Q: Which part of the target does the binder cover?

A: It covers a mostly helical surface, where a greasy groove of leucine, valine, alanine and phenylalanine side chains is bordered by acidic residues, with a few basic ones nearby. The target is a nucleotidyltransferase-like domain-containing protein from Bacillaceae. The binder is an 86-residue minibinder that lays two helices across this surface. Every structure and every binding effect discussed here is computed, not measured, so whether any design really binds is unknown.

Q: These are the two starting sequences, each numbered along its own chain.

Target: MDNFVRTLYQERASQPSTLGVLLIENTDQLLATTDTFDLIIFIISTDEEKDLYLKHYYYEEKKLALYMVNNKKLNEWLMAGSNRRIYDWLLNGKILFDRNDFVHQLIQDLKDFPFHERKLKIGLEFAKLIRRYTDGKKLYEQKHLFDAYNHVIHSLHHLARLSLIEKGFQPEVTVWDQVKSIEPEIYKVYEELINSGEPLKKRLDLLFLASEFFIHMRTDLGSSHLLEVLDKKLKWSIQDIVEEEELKLYSIDIFALLEYLVDKGFLHIVLEESKGKKIYHRYYTTKNI

Starting binder, the first incumbent: MKKKKEKKKRSIKLMLKLLKLFEKSFPKWLERREYTFEREIRYARNPEERKKARERFKRNPGIQVEFLEELLRKFKKKLDKAREEA

A model of the two together, with the target as the first chain:
């Protein structure tokens, strides 16, 4: 096994583009992080031809997965939460190769969790929370109770992650274990409503009310990054917003967040009439007009 | 009949537990709001960013207080309805 692992990564580790190689082993203590694979080989590279390269192997009755990412994909995983396991891989993985302390410095930077990086990550997680909450609430009002339940539970997952990020903690795979010790009030609300013997409709009613409370307590902080970017211009079309580099990681979650902020008075709409049609173009602004 | 009364008692108890949890959460939110403001001032890149941060800090509590009042009104309405049906 060790010779096979070395064979898989050794050629790549010799390449100037390779920044680091980690080995993640499936142990009893890390059971939820390896997608049923016995070993994960995680490679960080400066290679720009592919953002993500994947290969699966079977050897000596073990399943192995090789992941290779560039800086763009790594940033997407770390900031947008598109691979929730990435932080656990970095913290718990065995470093097999580390060019100029790149991996050690990356881990230290993640633990320090500076305010600027925290503010963006808070915004991204808040946008996901808002979209799930909004979609779930609409489904509930349309009496699609099971789908509403699914969405509000996903929104609570984002709230759990968000509450940790606010306090300077990186969310781990077992997010509710962290929340239990760090934000016990949120954990308790989740526990009481999930385990309640009340009918689903009543539980959903209270889940949406509780979510609404926690969302509003976080709207100032959760909107801070977006509003700071939008302060740079007098008004923004939706095309301007989706093309803005600082906002690209919001992806499809930006739309619900923008409308939520308009509804709550943090953001305003400018209407401009289209010639001869009584049709109005809709623009966003942070300025009181 | 007994089943309905016990169900409504559990519903009221659950709502009161939630209210208590919201009450405990509010001071922590205030602390984080102040912490965030202090960091925004400290790490502002220029005077304009500092001014914007001060304006947001001043303006945003009013919006959030108004929201909390509406939320508590909604909660009270649900609680009162549950009591009337008991």
């Amino acid at each position: 096994m060790d010779n096979f692992v070395r064979t898989l990564y050794q050629e790549r580790a010799s390449q100037p583009s390779t920044l680091g190689v980690l080995l993640i082993e499936n142990t009893d203590q890390l059971l939820a992080t390896t997608d049923t694979f016995d070993l994960i080989i995680f490679i960080i590279s400066t290679d720009e031809e592919k953002d993500l390269y994947l290969k699966h192997y079977y050897y000596e009755e073990k399943k192995l997965a090789l992941y290779m990412v560039n800086n763009k994909k790594l940033n997407e995983w770390l900031m947008a939460g598109s691979n929730r396991r990435i932080y656990d891989w970095l913290l718990n993985g065995k470093i097999l190769f580390d060019r100029n302390d790149f991996v050690h410095q990356l881990i230290q930077d993640l633990k320090d969790f500076p305010f600027h990086e925290r503010k963006l990550k808070i915004g991204l997680e808040f946008a996901k929370l808002i979209r799930r909450y909004t979609d779930g609430k609409k489904l509930y009002e349309q009496k699609h109770l099971f789908d509403a339940y699914n969405h509000v539970i996903h929104s609570l997952h984002h709230l759990a992650r968000l509450s940790l990020i606010e306090k300077g903690f990186q969310p781990e795979v077992t997010v509710w274990d962290q929340v239990k010790s760090i934000e016990p009030e949120i954990y308790k609300v989740y526990e009481e409503l999930i385990n309640s013997g009340e009918p689903l409709k009543k539980r959903l009613d209270l889940l949406f009310l509780a979510s609404e409370f926690f969302i509003h307590m976080r709207t100032d902080l959760g909107s801070s990054h977006l509003l700071e970017v939008l302060d740079k211009k007098l008004k923004w079309s939706i095309q301007d917003i989706v093309e803005e580099e600082e906002l690209k990681l919001y992806s499809i979650d930006i739309f619900a967040l923008l409308e939520y902020l308009v509804d709550k008075g943090f953001l305003h709409i400018v209407l401009e009439e289209s010639k001869g049609k009584k049709i109005y173009h809709r623009y966003y602004t942070t300025k009181n007009i | 009949m007994k089943k309905k009364k016990e169900k409504k008692k559990r519903s009221i108890k659950l709502m009161l537990k939630l209210l208590k949890l919201f009450e405990k959460s509010f001071p922590k939110w205030l602390e984080r709001r102040e912490y965030t403001f202090e960091r925004e001032i400290r790490y502002a890149r220029n005077p304009e960013e500092r001014k914007k941060a001060r304006e947001r800090f001043k303006r945003n509590p009013g919006i959030q207080v108004e929201f909390l009042e509406e939320l508590l009104r909604k909660f009270k309405k649900k609680l009162d309805k549950a009591r009337e049906e008991a």

Q: Start with Phe67 on the binder's second helix, which packs on the target's Glu212 and His216. Is complex formation with the target favoured or disfavoured by F67H?

A: Neither; the prediction is about level, and the incumbent stays. His67 keeps the His216 contact, gives up Glu212, and gains packing on the target's Lys264 plus a hydrogen bond to its backbone. Histidine is smaller and more polar than phenylalanine, so the gain in polar contact may roughly offset the lost greasy surface.

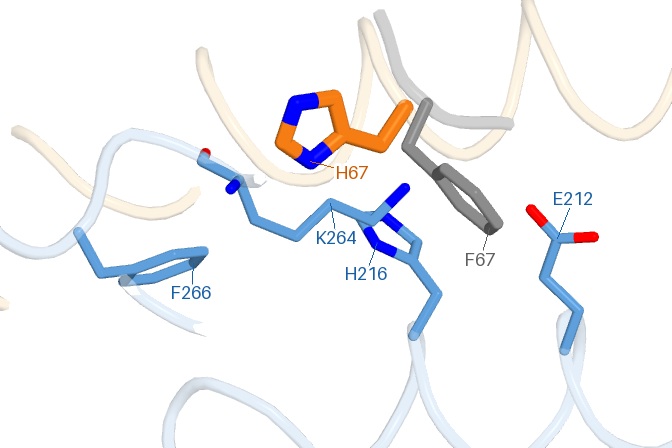
Close-up of F67H, with the old side chain in gray, the new one in orange and the target's Glu212, His216, Lys264 and Phe266 in blue. Throughout, dashed lines are the polar contacts of just the one model drawn; only those that persist from model to model count as bonds in the text.

Q: Thr36, on the first helix, packs on the target's Phe115 and Leu221. Predict the outcome of T36L on complex formation.

A: Complex formation is predicted to be essentially unaffected, so the incumbent is unchanged. Leucine is larger and greasier, which might be expected to suit Phe115 and Leu221, but the model doesn't place Leu36 reliably. The contacts therefore can't say why the swap is neutral.

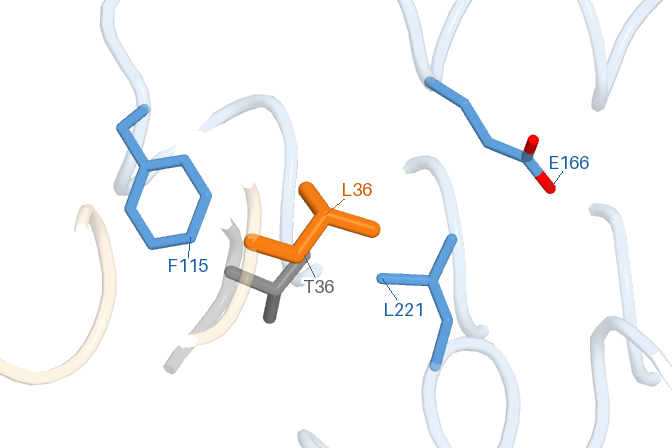
Close-up of T36L beside the target's Phe115, Glu166 and Leu221.

Q: Trp29, also on the first helix, packs on the target's Met217 and hydrogen-bonds to its backbone. Which direction does the predicted affinity move with W29F?

A: Nowhere; it stays about where it is, and the incumbent is kept. Phenylalanine remains aromatic but can't make tryptophan's side-chain hydrogen bond. That loss appears to cost little here, though Phe29 isn't confidently positioned, so its replacement contacts are uncertain.

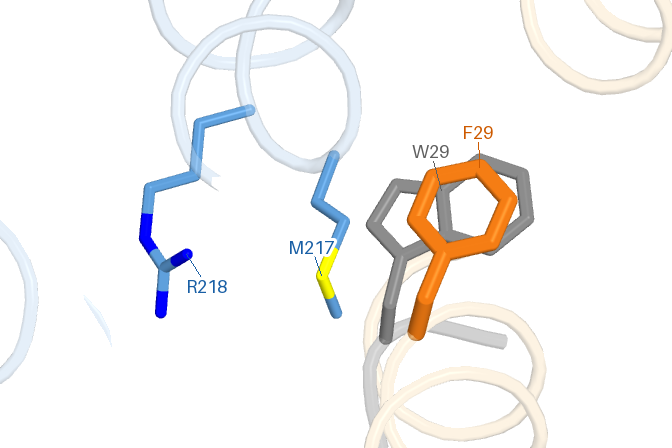
Close-up of W29F beside the target's Met217 and Arg218.

Q: Ile63 sits on the second helix, against the target's Phe266. Is complex formation favoured or disfavoured by I63L?

A: Neither, according to the prediction; the incumbent holds. Leu63 still packs on Phe266, and the two side chains are equally greasy and alike in size, which probably explains the tie. Nearby, the binder's Phe67 picks up Phe266, while Leu71 swaps Leu209 for His216.

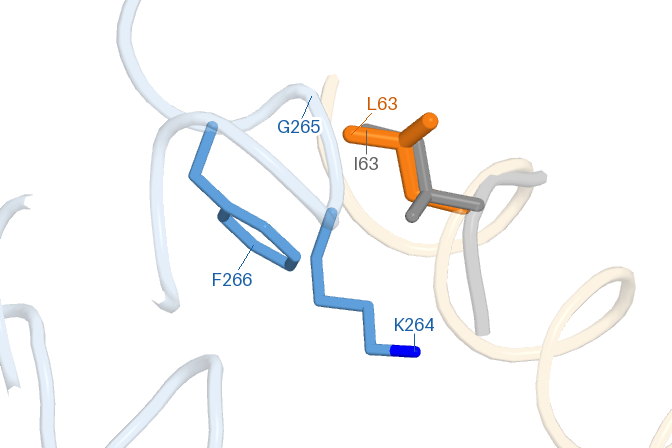
Close-up of I63L beside the target's Lys264, Gly265 and Phe266.

Q: Phe22 lies in the middle of the first helix, packed on the target's Ala210, Phe213 and Phe214. What is predicted for complex formation with F22L?

A: Complex formation is predicted to be favoured, by a plain margin, and the F22L design becomes the incumbent. Leu22 keeps Phe213 and Phe214 but loses Ala210. The smaller side chain may fit this crowded spot more easily. Elsewhere, the binder's Leu68 gains His216 and Leu72 gains Phe213, although Leu14 loses its contacts with Leu193 and Leu206.

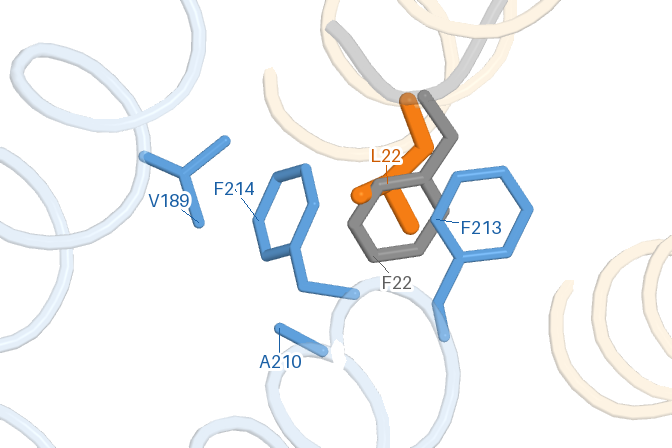
Close-up of F22L beside the target's Val189, Ala210, Phe213 and Phe214.

Q: Further along that helix, Glu40 packs on the target's Phe115 and lies near Glu228, a like charge. Which way does the predicted affinity go with E40N?

A: It barely moves, and the incumbent stays. Asn40 still packs on Phe115. Asparagine is neutral, so it removes the repulsion from Glu228 but also any attraction to the target's Lys119, which Glu40 paired with in the starting model. Those effects may cancel.

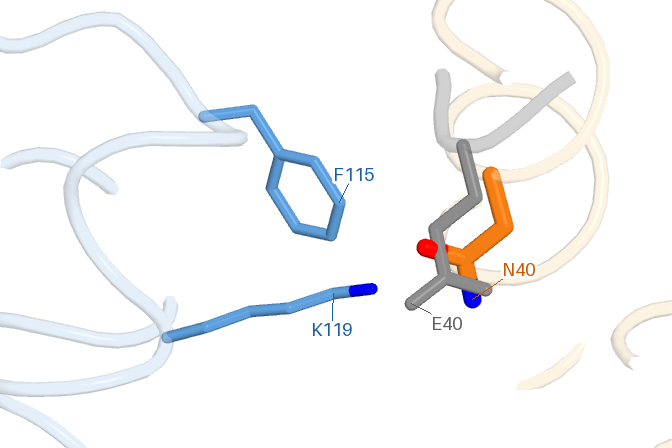
Close-up of E40N beside the target's Phe115 and Lys119.

Q: Ser11, near the start of the first helix, makes only light contact with the target's Glu198 and Lys202. Is complex formation favoured or disfavoured by S11K?

A: Disfavoured, in the prediction, so the incumbent remains. The new lysine has no dependable placement. A second positive charge near Lys202 could be unwelcome, even with Glu198 close by, but the uncertain position keeps that a tentative reading.

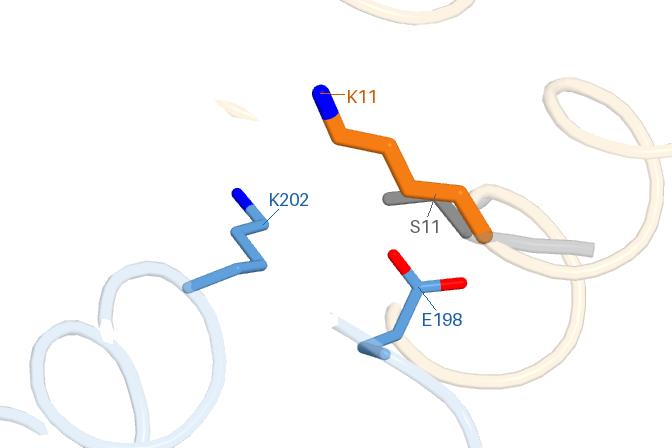
Close-up of S11K beside the target's Glu198 and Lys202.

Q: Pro61 is on the second helix and has no steady contact with the target. Predict the outcome of P61Q.

A: Complex formation is predicted to be favoured, clearly though not hugely, and P61Q joins F22L in the incumbent. Gln61 doesn't touch the target steadily either. Other contacts shift: the binder's Ile63 regains Phe266, and Arg32 trades salt bridges with Glu166 and Glu183 for a hydrogen bond to the backbone of Glu166. None of this plainly explains the gain.

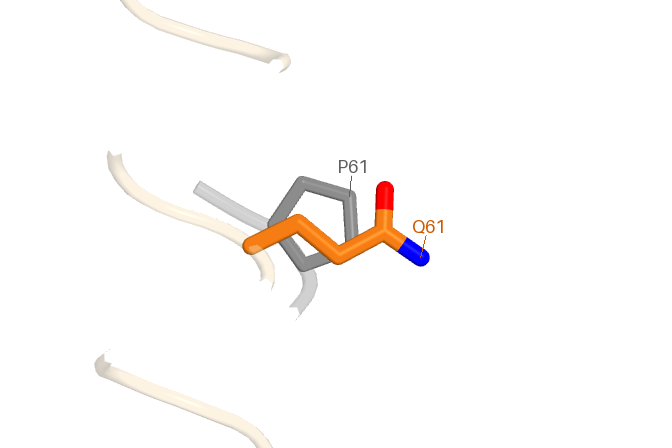
Close-up of P61Q, with no target residue close enough to be drawn.

Q: Leu18, on the first helix, packs on the target's Val189, Leu193 and Leu206. Which direction does the predicted affinity move with L18I?

A: Upward, by a plain step, and L18I is carried forward. Ile18 keeps Val189 and Leu193 but lets go of Leu206. Its different branching may suit the groove better, and neighbours gain contacts: Leu14 with Leu193, Met15 with Lys202, and Leu22 with Ala210. Against that, Lys78 loses its salt bridge with Asp205.

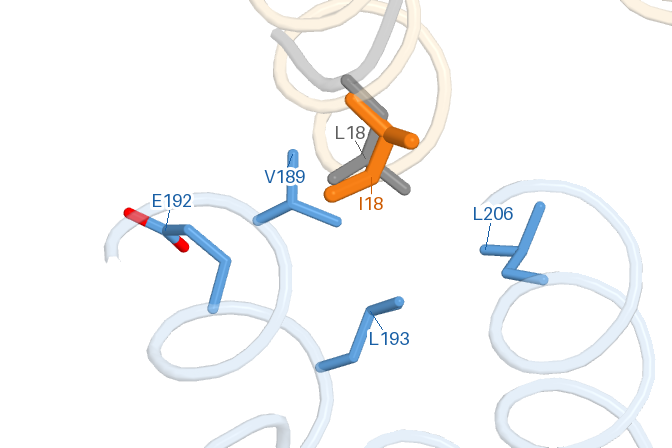
Close-up of L18I beside the target's Val189, Glu192, Leu193 and Leu206.

Q: Now Leu22 is back in question, this time in the updated incumbent. Is complex formation favoured or disfavoured by L22F?

A: Strongly disfavoured, as predicted, so Leu22 stays in the incumbent. Phe22 touches the same three target residues as the leucine, Ala210, Phe213 and Phe214, so a count of partners can't explain the drop. The bulk of the ring may be the problem, which agrees with the earlier gain from F22L.

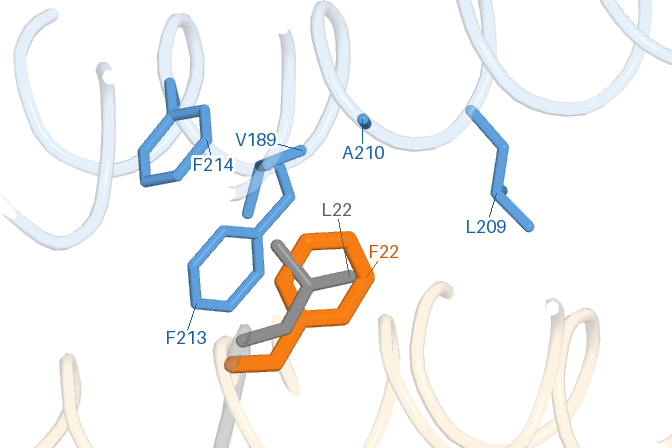
Close-up of L22F beside the target's Val189, Leu209, Ala210, Phe213 and Phe214.

Q: Met15, one turn before Leu18's old position, packs on the target's Lys202 and Leu206. What outcome is predicted for M15I?

A: Complex formation is predicted to be disfavoured, and the incumbent is retained. Ile15 holds on to Leu206 but no longer reaches Lys202. Methionine is longer and more flexible, which probably helps it span both residues. The binder's Gln64 also loses its hydrogen bond to the backbone of His216.

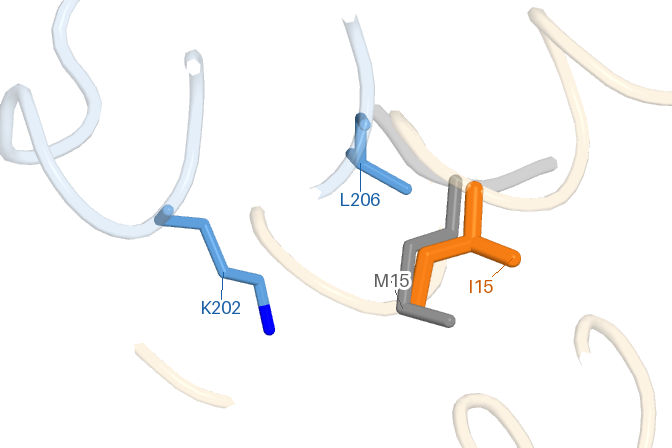
Close-up of M15I beside the target's Lys202 and Leu206.

Q: Lys17 forms a salt bridge with the target's Glu192. Where does K17M take the predicted affinity?

A: Downward, so the lysine is kept in the incumbent. Met17 still packs on Glu192, but it has no charge to pair with the acid. Losing that attraction is the likeliest reason for the decline.

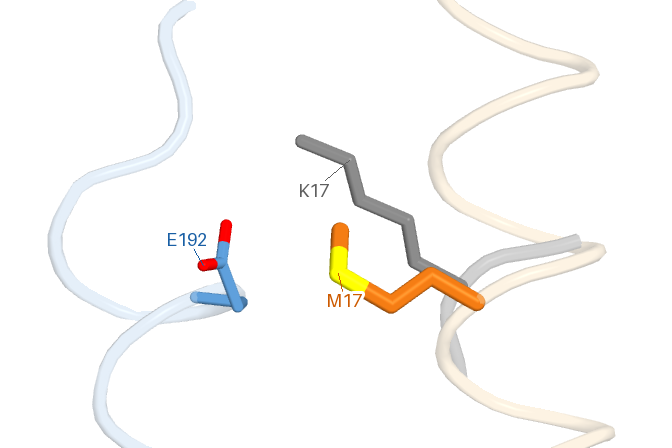
Close-up of K17M beside the target's Glu192.

Q: Ile18 packs on the target's Val189 and Leu193. Is complex formation favoured or disfavoured by I18F?

A: Disfavoured, and by a large predicted margin; the incumbent stands. Phe18 abandons both partners and turns to Glu192, Leu206, Leu207 and Ala210. The ring is probably too big for the isoleucine's place, and nearby packing suffers too: Leu14 loses Leu193 and Leu21 loses Val189.

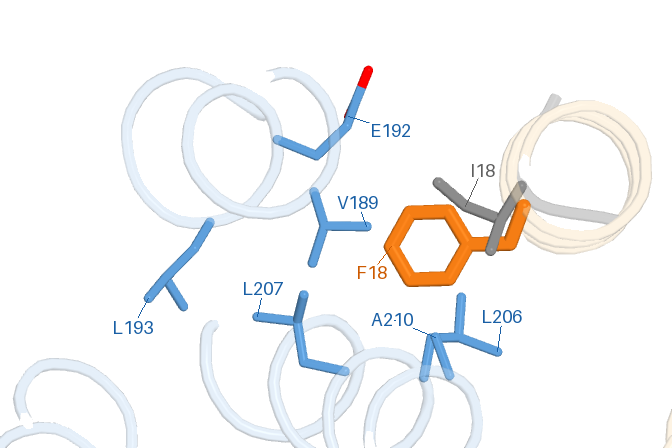
Close-up of I18F beside the target's Val189, Glu192, Leu193, Leu206, Leu207 and Ala210.

Q: On the second helix, Gln64 hydrogen-bonds to the backbone of the target's His216 and Met217 and packs on Asp220 and Phe266. What does the prediction say for Q64L?

A: It says complex formation is disfavoured, so the incumbent keeps Gln64. Leu64 packs on Met217 alone. Leucine can't make side-chain hydrogen bonds, which likely contributes, but the whole binder also shifts on the target, so the loss can't be pinned on those bonds alone.

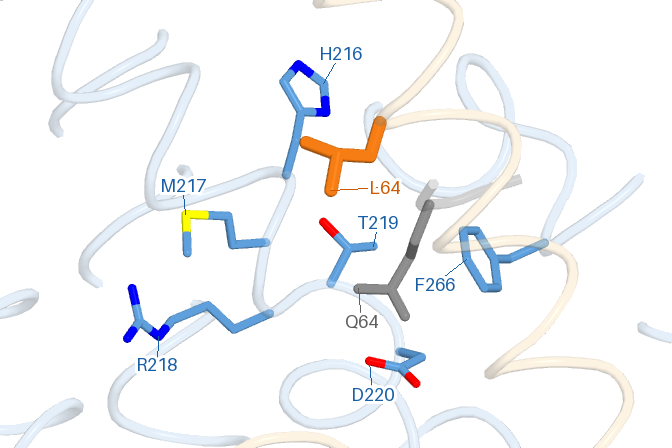
Close-up of Q64L beside the target's His216, Met217, Arg218, Thr219, Asp220 and Phe266.

Q: Phe75, towards the end of the second helix, packs on the target's Leu206 and Leu209. Which direction does the predicted affinity take with F75G?

A: Neither up nor down to any real extent, and the incumbent is unchanged. Gly75 has no side chain and only grazes Leu209. The phenylalanine's contacts at this edge therefore seem to contribute little.

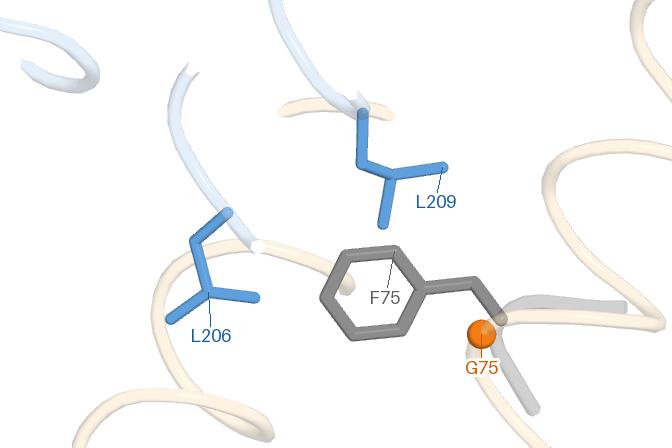
Close-up of F75G beside the target's Leu206 and Leu209.

Q: One more residue at position 18, then. Is complex formation favoured or disfavoured by I18M?

A: Disfavoured, on prediction, and Ile18 remains in the incumbent. Met18 keeps Leu193 and gains Leu206 but loses Val189. The binder's Lys78 regains its salt bridge with Asp205, yet that doesn't rescue the design. The longer, more flexible side chain may simply fill this spot less well.

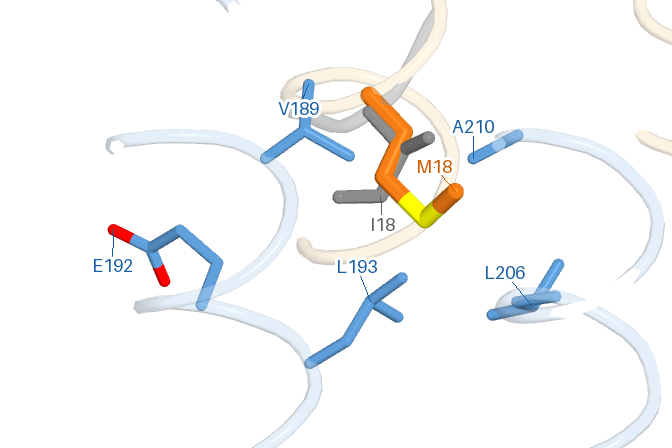
Close-up of I18M beside the target's Val189, Glu192, Leu193, Leu206 and Ala210.

Q: Leu71, on the second helix, packs on the target's Glu212, Phe213 and His216. Predict the outcome of L71V.

A: Complex formation is predicted to be strongly favoured, and L71V enters the incumbent. Val71 keeps Glu212 and Phe213 and exchanges His216 for Leu209. Its smaller size may let the helix settle closer: Lys74 now packs on Leu209 and pairs with Glu212, and Lys78 pairs with Asp205. Leu22 does lose Ala210.

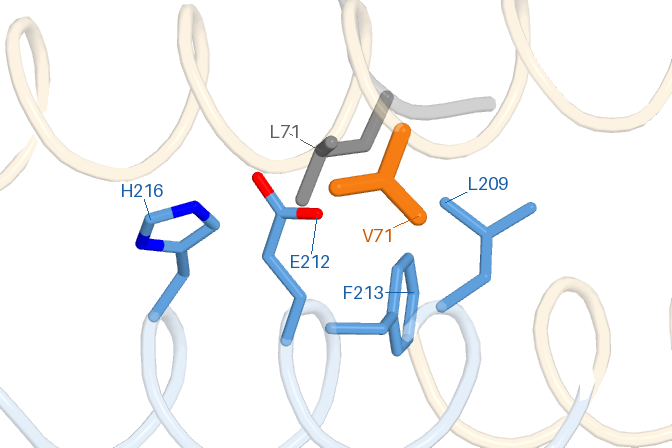
Close-up of L71V beside the target's Leu209, Glu212, Phe213 and His216.

Q: Which design is best overall, and how does it compare with the start?

A: The last incumbent, which combines F22L, P61Q, L18I and L71V. It is predicted to bind far better than the starting design.

Final binder: MKKKKEKKKRSIKLMLKILKLLEKSFPKWLERREYTFEREIRYARNPEERKKARERFKRNQGIQVEFLEEVLRKFKKKLDKAREEA

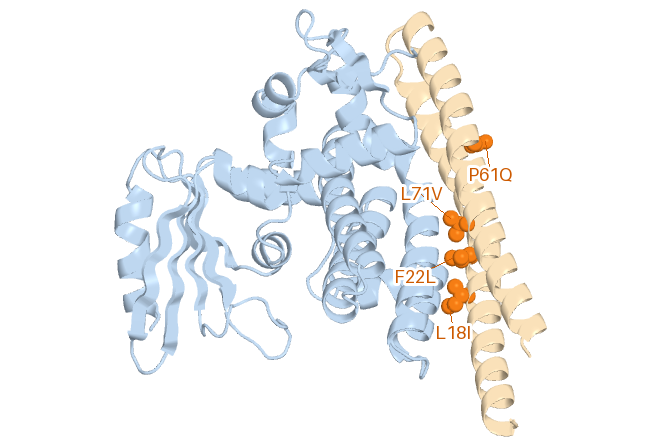
The whole final complex, with the target in pale blue, the binder in pale orange and the side chains that differ from the start as orange spheres.

Q: What, then, does this target want from a binder?

A: The predictions favor a compact, greasy core on two helices. On the first, position 18 does best with isoleucine against Val189 and Leu193; leucine, methionine and phenylalanine all fare worse. Position 22 prefers leucine to phenylalanine beside Phe213 and Phe214, and position 15 prefers methionine to isoleucine. On the second, valine beats leucine at position 71, over Leu209, Glu212 and Phe213.

Around that core, charge and polarity matter. Lys17 should stay basic to pair with Glu192. Lysines 24, 28, 74 and 78 also face acids in the final model, though no swap tests them. Gln64 is better kept polar than made leucine, with the caution that the binder moved in that comparison.

What to avoid is bulk at positions 18 and 22, loss of charge at 17, and an added lysine at 11. Positions 29, 36, 40, 63, 67 and 75 tolerate the single swaps tried, so they offer room for other needs. The benefit of glutamine at 61 is worth keeping, but its cause remains open.